User: The target is thioredoxin from Callosobruchus maculatus: MVTPVKGKEELESHLRSAGKKLVVVEFYASWCHTCQKMGQKFEEVKNEFPDVIFLKVDVDENVELSQEYEITNMPTYILFKRNEVVGSFTGNKVETLSKLITQKLLGQN

The starting nanobody, numbered sequentially along its chain, is: DVQLQESGGGLVQAGGSLRLSCAASGSISSFEAMGWWRQAPGKEREFVARIESGGKIKLADSVKGRFTISIDSAENTLALQMNRLKPEDTAVYYCFAGGYRFYWGQGTQVTVSS

Advisor: All structures and effects on binding here are inferred by computation, not measured.

User: What happens with F96K, G98L and Y100H in the binder's CDR3?

Advisor: The model makes this candidate far less likely to bind. Originally, F96 rests against target W31, which G98 grazes, while Y100 meets target N73 and T90 and hydrogen-bonds with M74, backbone to backbone. No reliable pose emerges afterward, so the contacts cannot assign blame.

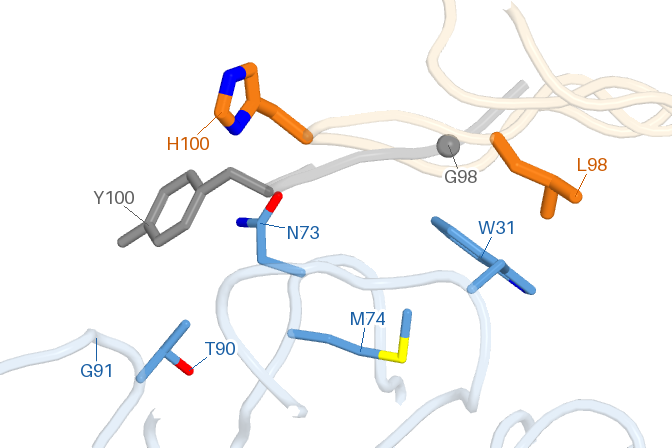
Y100H and G98L near target W31, N73, M74 and T90, with old side chains gray, new ones orange and target residues blue. Throughout, dashed lines are the polar contacts of just the one model drawn; only those that persist from model to model count as bonds in the text.

User: And E32H in CDR1, with R101S and F102L in CDR3?

Advisor: Predicted binding is less likely, so the starting design remains the incumbent. There, E32 hydrogen-bonds to target H33's backbone, R101 touches target N73, and F102 covers target I71, T72 and M74. The candidate's placement is uncertain, leaving its contacts unknown.

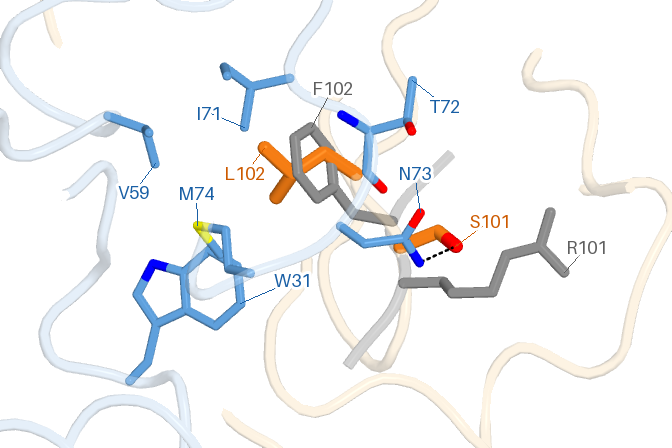
F102L and R101S beside target I71, T72, N73 and M74.

User: What about E32D, S53D in CDR2 and G99A in CDR3?

Advisor: This candidate is more likely to bind, by the model, and becomes the incumbent. D32 keeps the bond to target H33's backbone, adds one to its side chain and touches target W31. Position 53, previously without a steady partner, also hydrogen-bonds to H33, while position 99 still only grazes the target. Short carboxylates plausibly suit the histidine, though no replacement is isolated.

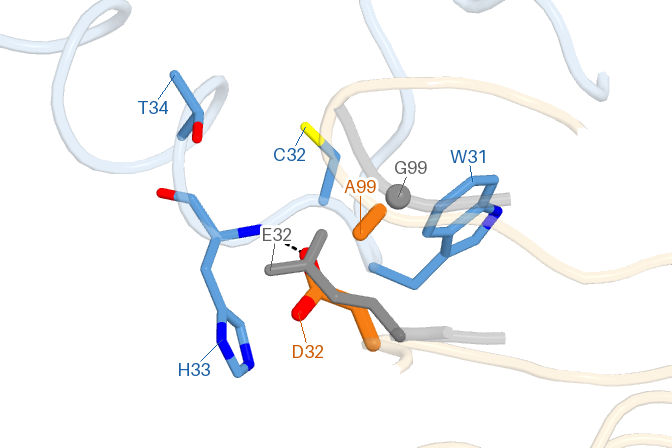
E32D and G99A near target W31, C32 and H33.

User: How does Y100S fare?

Advisor: Modelled binding becomes more likely, and S100 is kept. The ring's contacts with target N73 and T90 disappear, but the backbone bond with M74 survives. The main chain seems to matter most here, although the contacts do not explain the gain.

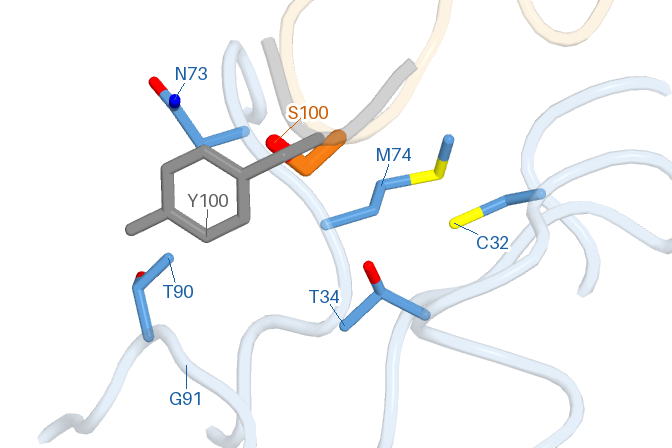
Y100S beside target N73, M74 and T90.

User: What do D32S and F96L do?

Advisor: They leave the design less likely to bind in the model. Both positions still touch target W31, but S32 gives up contact with target C32 and H33, including the hydrogen bonds. That loss is a plausible cause, though the smaller L96 may contribute.

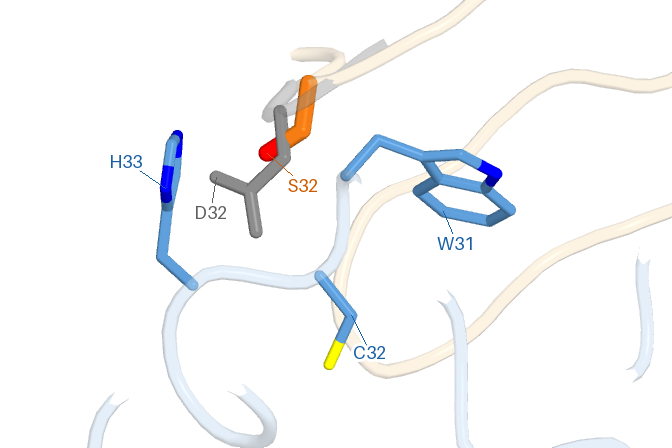
D32S beside target W31, C32 and H33.

User: And F102G?

Advisor: The model rates binding more likely, making this the incumbent. Glycine sheds the ring's contacts with target W31, V59, I71, T72 and M74, but retains the backbone bond with T72. Binder S100 gains a hydrogen bond to target T34. Perhaps removing the rigid ring lets the loop settle better.

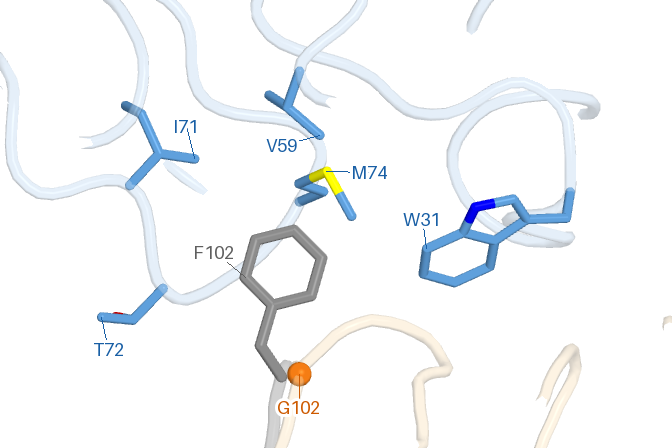
F102G among target W31, V59, I71, T72 and M74.

User: What about G54S in CDR2 with G102M?

Advisor: Binding is predicted to be more likely, and both replacements carry forward. Position 54 has no steady contact before or after. M102 keeps the backbone bond and restores packing against target I71, T72 and M74. Flexible methionine may fit this largely nonpolar patch better than phenylalanine, but its effect is not separated from S54's.

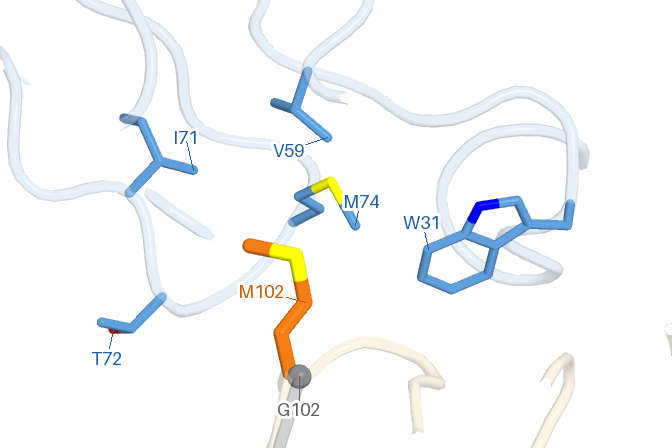
G102M beside target I71, T72 and M74.

User: How does R50W in CDR2 fare?

Advisor: It is far less likely to bind than the incumbent, by the model. Tryptophan still touches target W31, but a hydrogen bond replaces arginine's salt bridge with target D60, suggesting that the positive charge matters. Binder framework residue E44 also loses its hold on target V63 and the E64 backbone, and sits near E64's like charge.

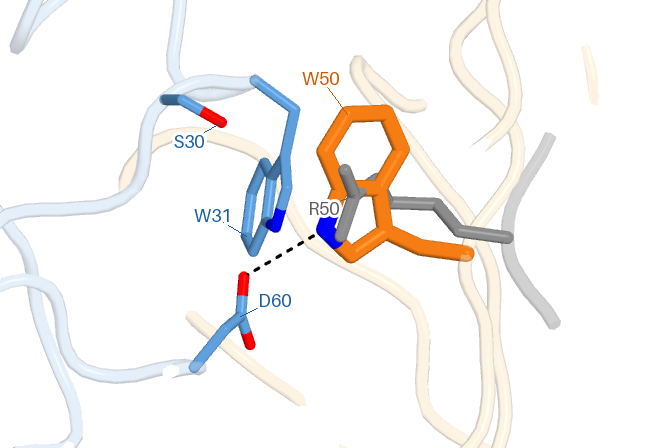
R50W beside target S30, W31 and D60.

User: And E52A, also in CDR2?

Advisor: The computed likelihood of binding falls sharply. E52 lies against target W31, whereas alanine has no steady contact, probably for lack of reach. Binder D53 gains packing against target H33, but D32 loses its bond to that side chain, and E44 again loses its hold.

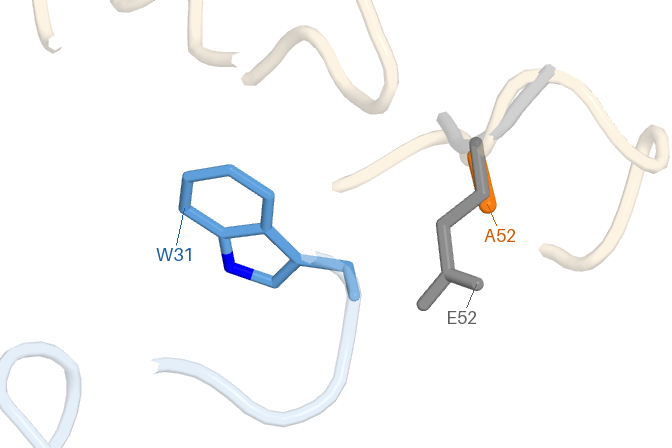
E52A beside target W31.

User: What happens with D53V and M102H?

Advisor: The model finds binding far less likely. V53 cannot keep the hydrogen bond to target H33, and binder D32 loses its bond to that side chain too. H102 leaves target I71, T72 and M74, backbone bond included, to touch W31 and hydrogen-bond to D60. Either disruption could explain the drop.

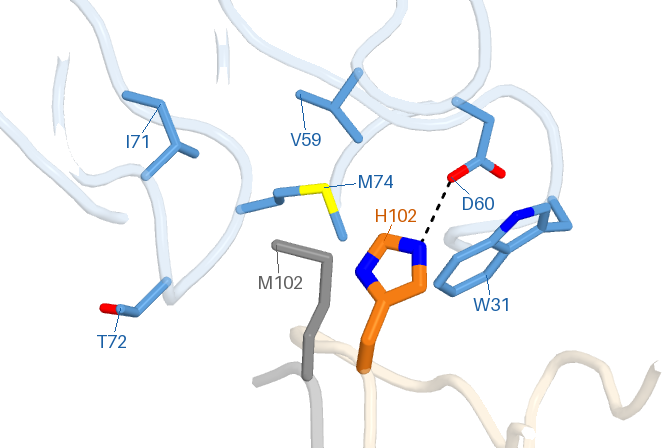
M102H among target W31, D60, I71, T72 and M74.

User: What does E52P do?

Advisor: It makes predicted binding less likely. Like alanine, proline loses glutamate's contact with target W31, and binder E44 slips as before. Together, these candidates suggest that position 52 needs enough length to reach the tryptophan.

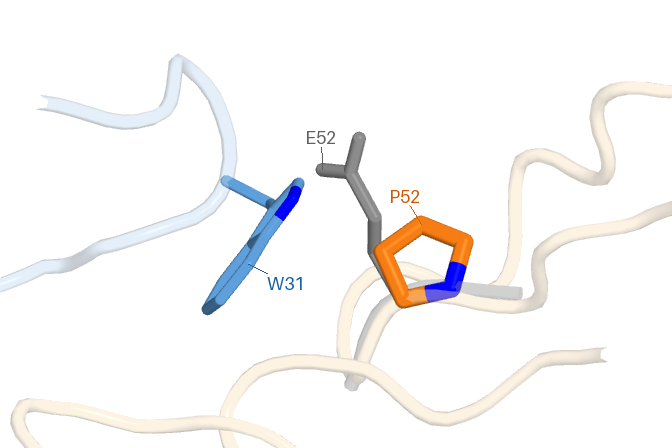
E52P beside target W31.

User: And A99M?

Advisor: The modelled chance of binding is about the same, so A99 stays. Either side chain only brushes target W31, C32 and M74, and the extra length apparently finds nothing to fill.

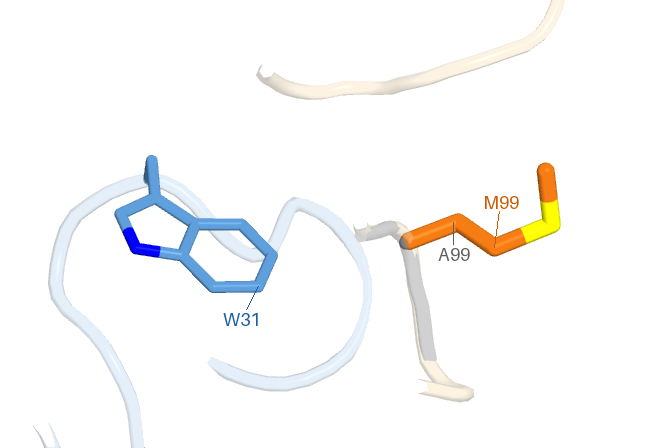
A99M near target W31.

User: What about D32H with D53T?

Advisor: This candidate is far less likely to bind, according to the model. H32 still touches target H33 but loses W31, and neither replaced position hydrogen-bonds to H33 any longer. Contact alone seems a poor substitute for the aspartates' polar bonds, though the replacements' effects cannot be separated.

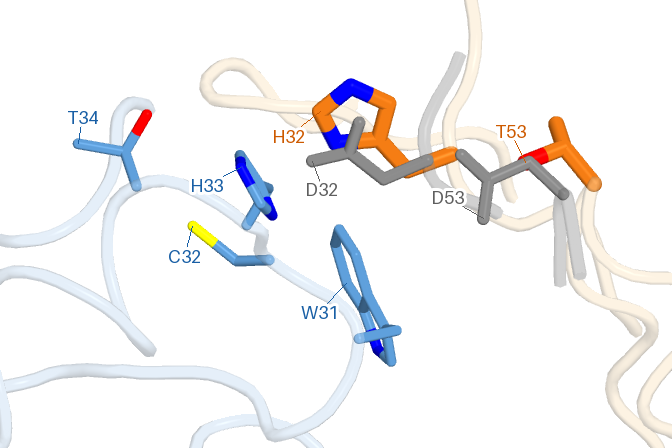
D32H and D53T near target W31 and H33.

User: How do K56A in CDR2, S100E and M102P fare?

Advisor: Predicted binding becomes far less likely. Position 56 has no steady contact either way. E100 and P102 only skim the target, losing the backbone bonds with its M74 and T72. Proline lacks an amide hydrogen and constrains the chain, so it may break this pairing, but E100 could also contribute.

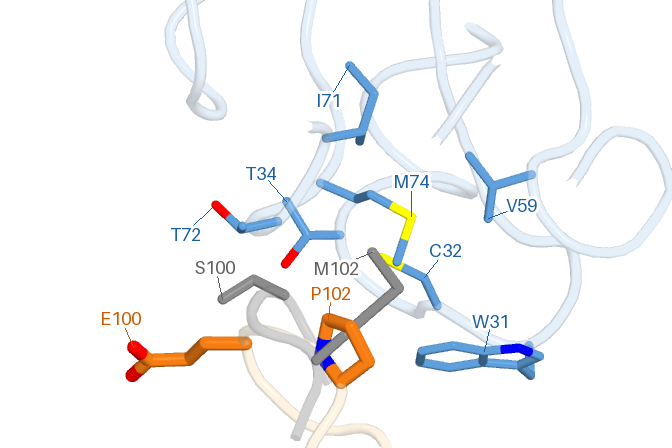
S100E and M102P near target I71, T72 and M74.

User: And D32S with S100T?

Advisor: By the model, this pair is far less likely to bind. S32 keeps contact with target W31 but loses its packing and hydrogen bonds with H33. T100 preserves the backbone bond with target M74 and adds a hydrogen bond to target T34.

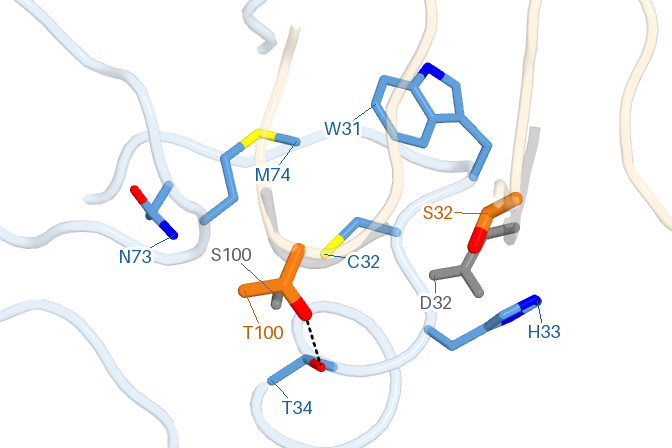
S100T and D32S near target W31, H33, T34 and M74.

User: What does S100T do alone?

Advisor: Binding is about as likely as before in the model, so the incumbent stands. Threonine retains the bond with target M74 and adds packing against target T34. Its neutrality points to D32S as the probable cause of the preceding drop.

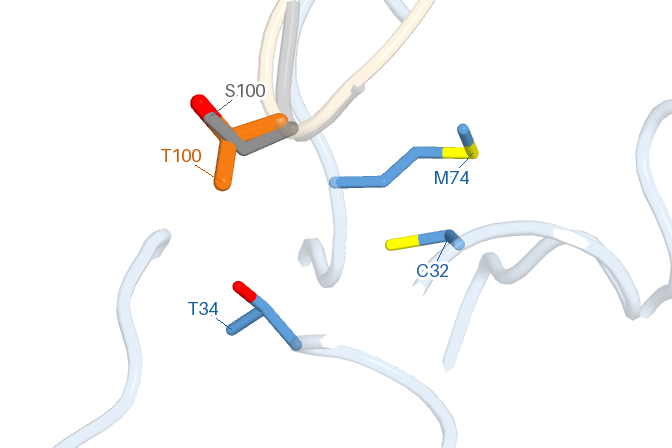
S100T beside target C32, T34 and M74.

User: What about R50F?

Advisor: The model judges it less likely to bind. Phenylalanine maintains contact with target W31 but loses the salt bridge to D60, and binder E44 slips again. As with tryptophan, an aromatic ring appears unable to replace arginine's charge.

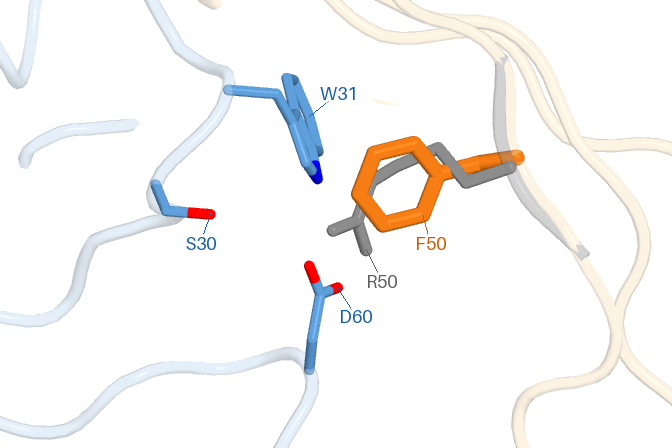
R50F beside target S30, W31 and D60.

User: Which design is best overall?

Advisor: The incumbent carrying E32D, S53D, G54S, G99A, Y100S and F102M, which is predicted to be far more likely to bind than the start and has a confidently modelled interface. Its sequence is: DVQLQESGGGLVQAGGSLRLSCAASGSISSFDAMGWWRQAPGKEREFVARIEDSGKIKLADSVKGRFTISIDSAENTLALQMNRLKPEDTAVYYCFAGASRMYWGQGTQVTVSS

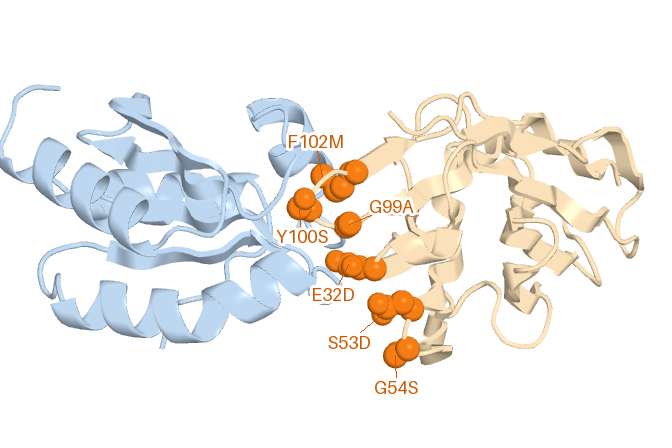
The final complex, with the target pale blue, the binder pale orange and side chains differing from the start as orange spheres.

User: What does this target want from a binder?

Advisor: The predictions favor aspartates at binder positions 32 and 53 to hydrogen-bond with target H33, and arginine at 50 to pair with target D60. Target W31 is surrounded by binder D32, A33, R50, E52 and F96, while framework W37 and E44 meet the target around V63.

In CDR3, they favor backbone pairing from positions 100 and 102 to target M74 and T72. Small, polar serine or threonine suits 100, flexible methionine appears to suit 102, and 99 tolerates alanine or methionine. They disfavor aromatics at 50, short side chains at 52, and combinations that give up the H33 hydrogen bonds or break the backbone pairing.